# Substitutions in a minibinder directed at a phage RNase H

The target was an RNase H from an unclassified Caudoviricetes phage, possibly one domain of a larger protein. The site was a largely helical surface with adjoining strands, where aromatic and aliphatic side chains lay among charged ones. All structures and effects came from computational prediction, and none was confirmed by experiment.

Target sequence: MKHVNAYVDGSIMVKYHKYGSGVVLVDNNNNLIEKFGKTYDNGFYKYRNVAGECIASLLAIHRAIELGYDSVTIYYDYLGICFWAIGKWKANNELTKWYKKTYNYYREFIAVEFVKVKAHSNDKYNDLADYMAKLSIENGVRKEWKN

Starting binder sequence: QSSSSSSVDDFIAQFKNFSFRQAEKIFKEIREALKSSKSKKGRKKARKLRRRLLKILRKALDAFEDPSSDDQ

A model of the two together, with the target as the first chain:
């Protein structure tokens, strides 16, 4: 049984009208496996950084499946990441309906556990996920200006 | 300003419905293949369909991506 830990976070940069997702995959010995970020400028922007964290969670699950893991623990900040997925909160908008339905398809491939990152925990991998989201947005802006 | 939110909501709804339609169709085919038997043939078909479903789900995630974010 092969397990991975995934730290996920979302970010928004209002100045650039963009939001982003950050993902950090870590093994059971606390060693970094990989990290990445994605940038978005679609209509989920209106849901701010929550949108980025929802997508980051799904990206992390997808990548865990690609790498051949049997289970993944999602370390998240915003309660809805867990509560929409498990049905504790009603998924009432376009983002949360999409998030919950997509999550349910991924559950056919892999076992998923959710763990909330505690406030003031100084978790380096949660901080790194936040940084990856912001870095992705900034890199996207630089490419647009070079155009 | 306000016009952009209406146009964007339509875009997301159309994209989301398209992705879910494809995924739901394949998901039903997986269930049918597993119901047909405990046979090796049904399990092999289900594995192929699961790989196809995974590709569709990745395309759904990638379709939100800004082209400028390909630097990862």

The 72-residue binder met the site with two helices and a C-terminal loop. Each variant was built on, and compared with, the baseline, meaning the best design up to that point. Substitutions always refer to the binder.

## 1. R58T

Binder R58, in helix 2, lay against target H62 and formed a salt bridge with target E66. Its replacement was predicted to be harmless, and the baseline was kept. Threonine hydrogen-bonded to H62, which may have offset the lost ion pair.

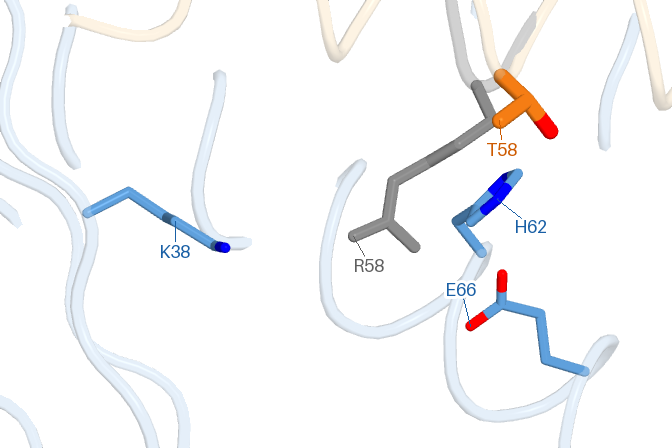
R58T near target K38, H62 and E66, with the old side chain gray, the new one orange and target residues blue. Only one of the repeated predictions is pictured each time, with dashes for its possible hydrogen bonds; the text goes by what most predictions agree on, which may be fewer bonds.

## 2. R50L+S69L+D70E

Binder R50, in helix 2, touched target E108 and F109 and hydrogen-bonded to the E108 backbone, while loop residues S69 and D70 only grazed the target. The combination was predicted to be harmful and was dropped. The binder could not be placed reliably. Leucine cannot supply arginine's side-chain hydrogen bond, although that loss was not tested alone.

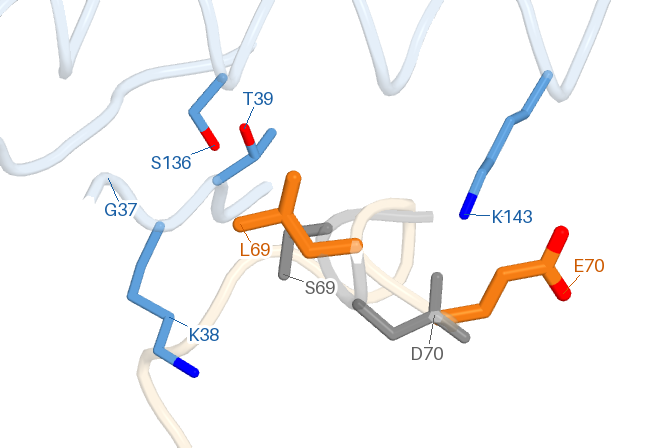
S69L+D70E, overlaid on the baseline pose, near target G37, K38, T39, S136 and K143.

## 3. F64L

Binder F64, at the end of helix 2, rested against target Y40, F44 and W98, with a backbone hydrogen bond to target N42. Leucine was predicted to be helpful here, and the variant became the baseline.

L64 preserved these contacts and added target I55, suggesting that a smaller, branched side chain fitted the hydrophobic pocket better. Binder F11 and E65 gained contacts with target G43 and Y40, respectively, while binder D66 let go of target T39.

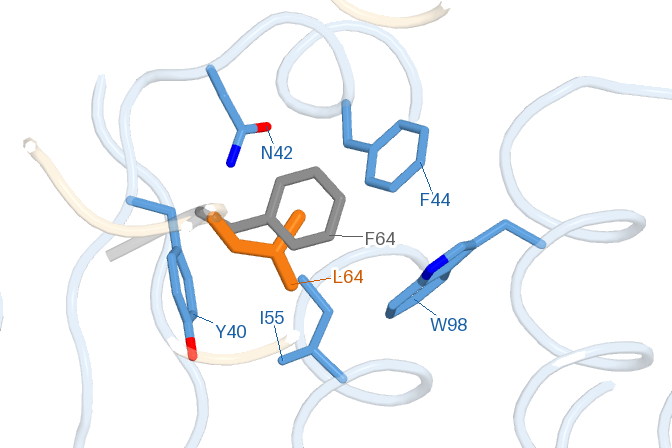
F64L among target Y40, N42, F44, I55 and W98.

## 4. F20I+R31Q+L54F

In helix 1, binder F20 touched target W98 and K101, and R31 paired with target E108. In helix 2, L54 contacted target H62, I65 and F109. Together the substitutions were predicted to be helpful, and all three were adopted.

F54 additionally reached target E66 and Y106. I20 retained only W98, Q31 hydrogen-bonded to E108, and binder E24 lost its hydrogen bond to target Y105. Fuller coverage by the phenyl ring was a plausible source of the gain, but was not isolated.

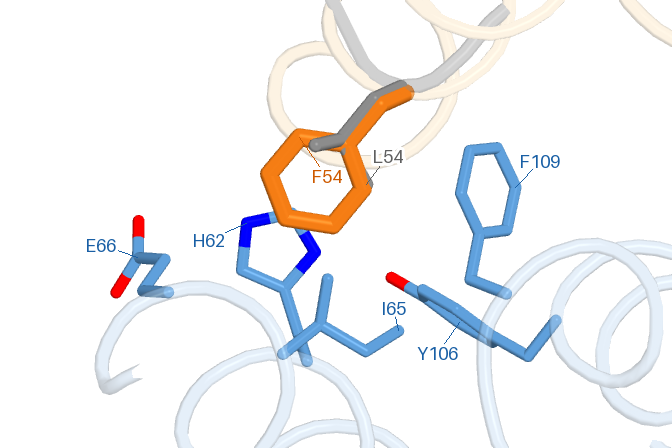
L54F beside target H62, I65, E66, Y106 and F109.

## 5. D66A+S68D+S69D

None of these three loop residues held a persistent contact in this baseline. The prediction was that replacing them was harmless, and the baseline stood. A66 brushed target T39 and D41 and neither new aspartate found a partner, consistent with a loosely engaged tail.

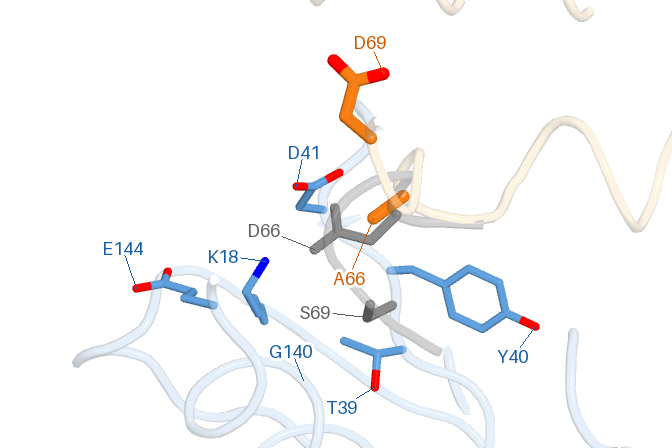
D66A+S69D near target K18, T39, Y40, D41, G140 and E144.

## 6. L57Y+E65K+D66N

Binder L57, in helix 2, sat against target Y105 and Y106. In the loop, E65 touched target Y40 and formed a salt bridge with target K38, while D66 was unengaged. This variant was predicted to be very harmful and was rejected.

No dependable binding arrangement emerged. Tyrosine may have crowded the two target rings, and lysine would have set a positive charge beside K38.

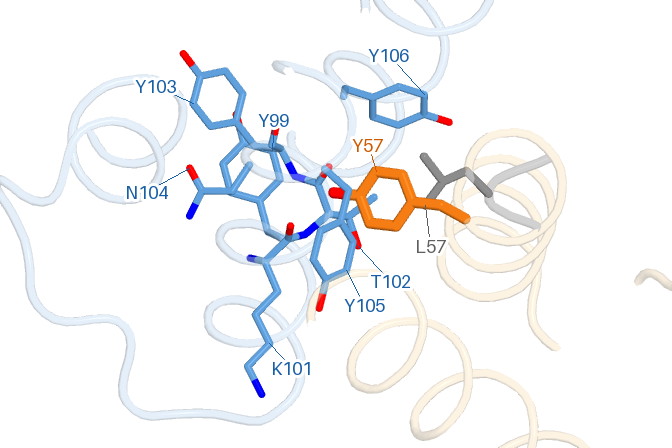
L57Y, overlaid on the baseline pose, near target K101, T102, Y105 and Y106.

## 7. A13K+L34K+S37A

Binder A13 and L34, in helix 1, and S37, in the following loop, had no lasting contact with the target. Their joint replacement was predicted to be helpful and gave the next baseline.

K34 formed a salt bridge with target E108, while K13 and A37 stayed clear of the interface. Binder E24 regained its hydrogen bond to target Y105, and binder S69 bonded to the target T39 backbone. The new charge pair may have contributed, though indirect effects of the other substitutions could not be excluded.

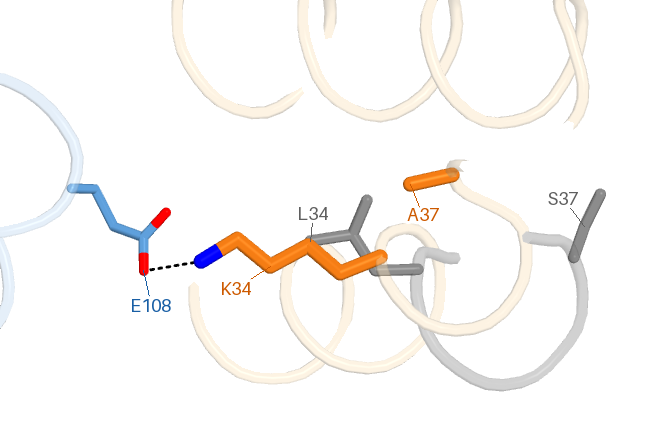
L34K+S37A with target E108.

## 8. R50K+L57M+E65L

Binder R50 now paired with target E108 and touched F109. L57 lay against target Y105 and Y106, and E65 contacted target K38 and Y40. The set was predicted to be strongly harmful and was discarded.

K50 kept F109 and M57 kept both tyrosines, while L65 added target L59. However, the salt bridges to E108 and K38 from positions 50 and 65 disappeared, and helix 1 lost contacts with target E94, K101 and Y105. The added nonpolar contact apparently did not compensate.

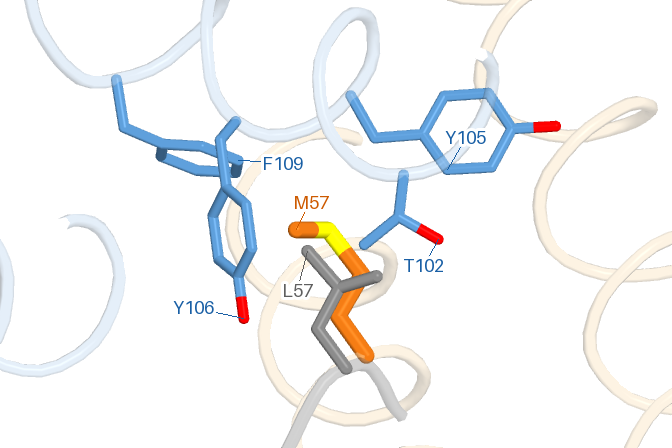
L57M beside target T102, Y105, Y106 and F109.

## 9. L57E+L61F+S69N

Binder L57 contacted target Y105 and Y106, its helix 2 neighbor L61 touched target L59, H62 and W98, and S69 bonded to the target T39 backbone. A very harmful effect was predicted, leaving the baseline unchanged.

F61 added target I55 and L58, but E57 retained only Y106 and N69 disengaged. Binder E24 also lost Y105, and R50 lost its salt bridge. Placing a carboxylate against an aromatic patch was a likely liability, and the bulkier F61 may have shifted the helix.

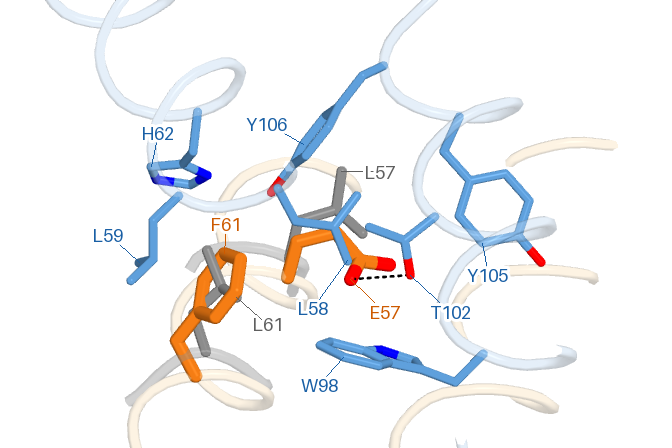
L57E+L61F among target L58, L59, H62, W98, Y105 and Y106.

## 10. R50K

Binder R50 bridged to target E108 and leaned on F109. On its own, lysine was predicted to be harmless, and the baseline retained arginine.

K50 touched both residues and hydrogen-bonded to the E108 backbone, although binder S69 lost its bond to target T39. Either long, basic side chain seemed adequate, which pointed to L57M, E65L or the combination as the problem in variant 8.

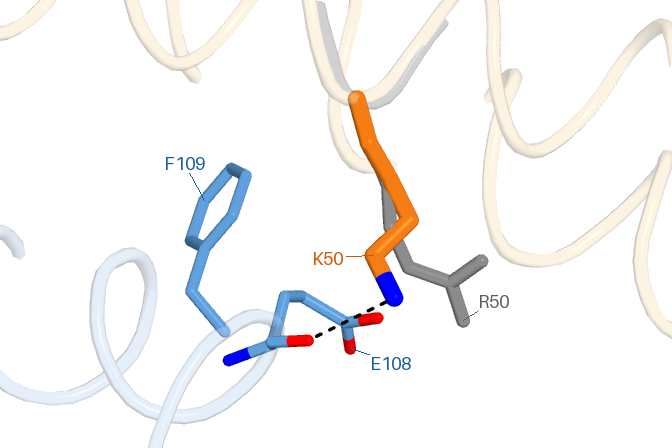
R50K beside target E108 and F109.

## 11. F27N+R50M+S69A

Binder F27, in helix 1, covered target Y105 and E108, R50 engaged target E108 and F109, and S69 bonded to target T39. These substitutions were predicted to be harmful and were not kept.

The binder adopted a different pose, with N27 and M50 detached and A69 against target F44. Removing both a ring and a positive charge probably weakened the anchoring around E108.

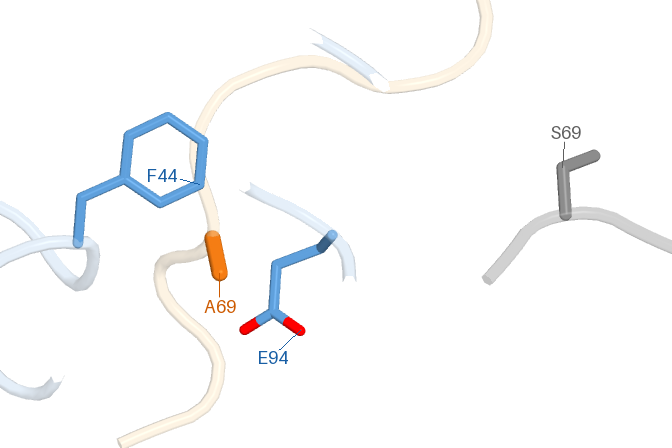
S69A with target F44 and E94, the old binder overlaid on the new pose.

## 12. A23L

Binder A23, in helix 1, sat against target Y105. Leucine at this position was predicted to be harmful, so alanine stayed.

L23 still touched Y105, but binder K16 lost target E94, I20 lost target K101, and E24 lost its hydrogen bond to Y105. The larger side chain probably propped helix 1 away from the surface.

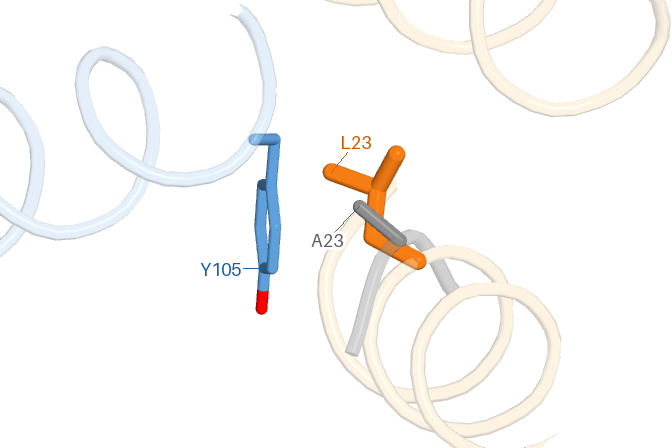
A23L against target Y105.

## 13. I20L+L53N+F54M

Binder I20 touched target W98 and K101. In helix 2, L53 contacted target Y105 and F109, and F54 spanned target H62, I65, E66, Y106 and F109. The variant was predicted to be severely harmful and was set aside.

Its position on the target was uncertain. A polar asparagine and the loss of the phenyl ring may together have eroded the hydrophobic patch around F109.

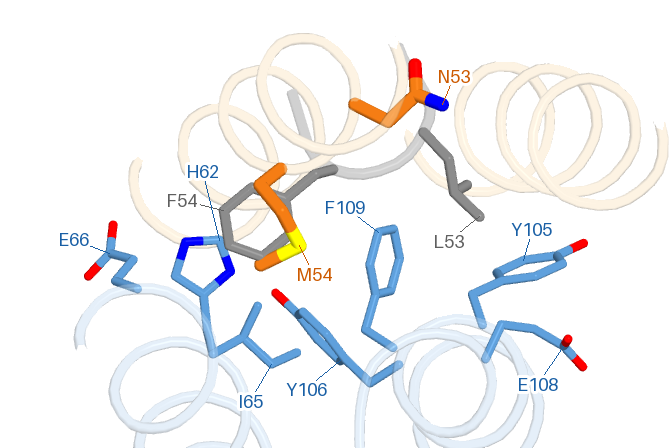
L53N+F54M near target H62, I65, Y105, Y106 and F109.

## 14. F11V+F15Y+E65M

In helix 1, binder F11 covered target N42, G43 and F44, and F15 touched target F44 and W98. E65 paired with target K38 and touched Y40. The changes were predicted to be harmful, and the baseline remained.

V11 kept only N42 and Y15 only W98, so both lost F44. M65 reached target L59 but gave up the salt bridge, and helix 1 lost contacts with target K101 and Y105. Either the uncovering of F44 or the lost charge pair could have contributed.

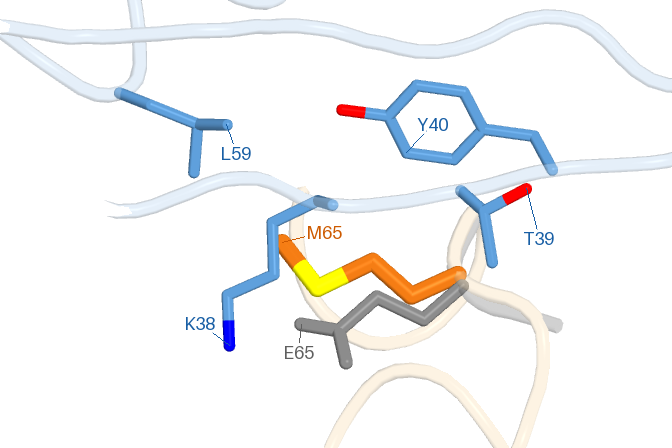
E65M near target K38, T39, Y40 and L59.

## 15. E24K+F54Y+D66A

Binder E24 hydrogen-bonded to target Y105, and F54 filled the patch between target H62 and F109. D66, in this baseline, formed a salt bridge with target K18 and a backbone bond with T39, despite lying near acidic target D41 and E144. Predicted to be very harmful, this variant was also rejected.

K24 only skimmed Y105, and A66 detached. Y54 hydrogen-bonded to H62 but lost target E66 and Y106, perhaps because its hydroxyl repositioned the ring. D66A had been tolerated in variant 5, but D66 was unengaged then, so it could not be ruled out here.

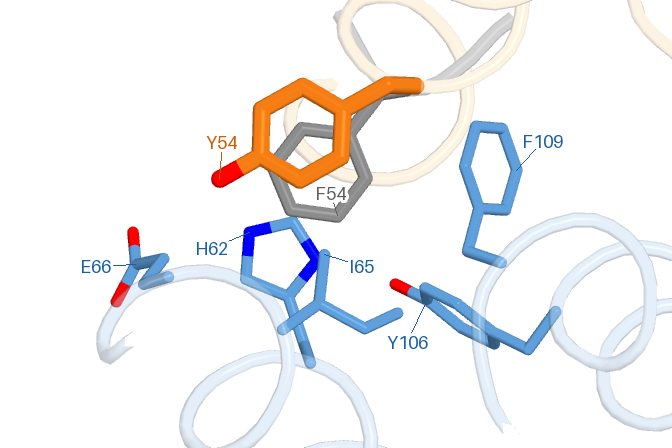
F54Y beside target H62, I65, E66, Y106 and F109.

## 16. F11K+L61R+D71I

Binder F11 lay over target N42, G43 and F44, L61 nestled against target L59, H62 and W98, and loop residue D71 grazed target G37 and K38. The predicted effect was again very harmful, and the variant was dropped. No reliable complex was obtained, plausibly because two positive charges had been introduced at hydrophobic contacts.

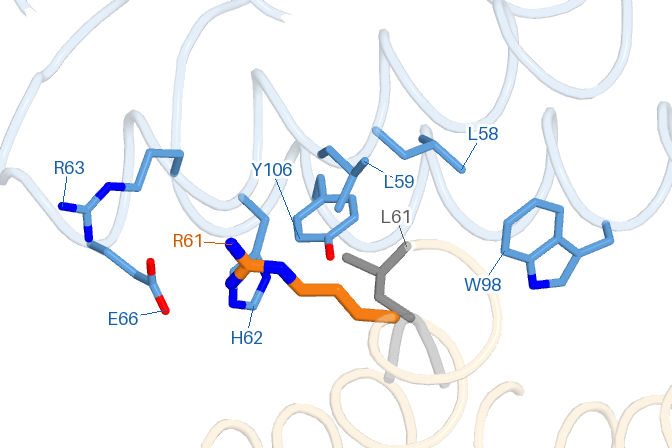
L61R, overlaid on the baseline pose, near target L58, L59, H62, W98 and Y106.

## Final design and preferences of the site

The best design was variant 7, which carried A13K+F20I+R31Q+L34K+S37A+L54F+F64L. Its interface was modelled with confidence and predicted to be far better than that of the starting design.

Final binder sequence: QSSSSSSVDDFIKQFKNFSIRQAEKIFKEIQEAKKSAKSKKGRKKARKLRRRLFKILRKALDALEDPSSDDQ

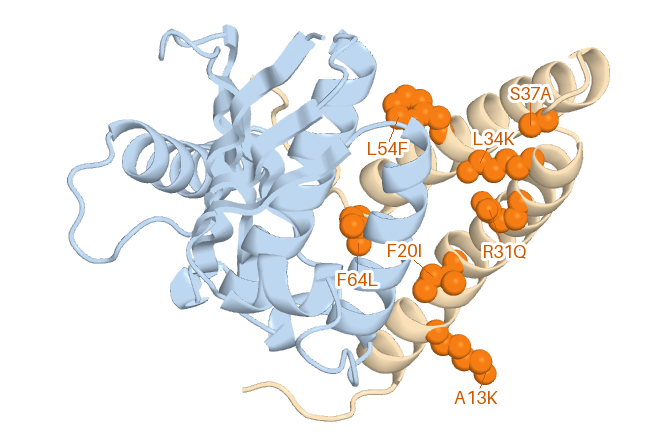
The final complex, with the target pale blue, the binder pale orange and side chains that differ from the start as orange spheres.

The predictions favored a hydrophobic face over target F44, W98, Y105, Y106 and F109. It comprised binder F11, F15, I20 and F27 on helix 1, and L53, F54, L57, L61 and L64 on helix 2. Size mattered: in single substitutions, leucine was preferred to phenylalanine at binder position 64, and alanine to leucine at 23.

Around this face, the favored design met target E108 with binder Q31, K34 and R50, although lysine also served at 50. Binder E24 bonded to target Y105, and E65 complemented target K38. Position 58 accepted threonine, and the tail tolerated some changes while it was unengaged.

The predictions disfavored variants that put charged or polar groups into the hydrophobic face, replaced binder L57, or removed the negative charge at binder position 65. These patterns came from combined substitutions, so the share of each remained uncertain.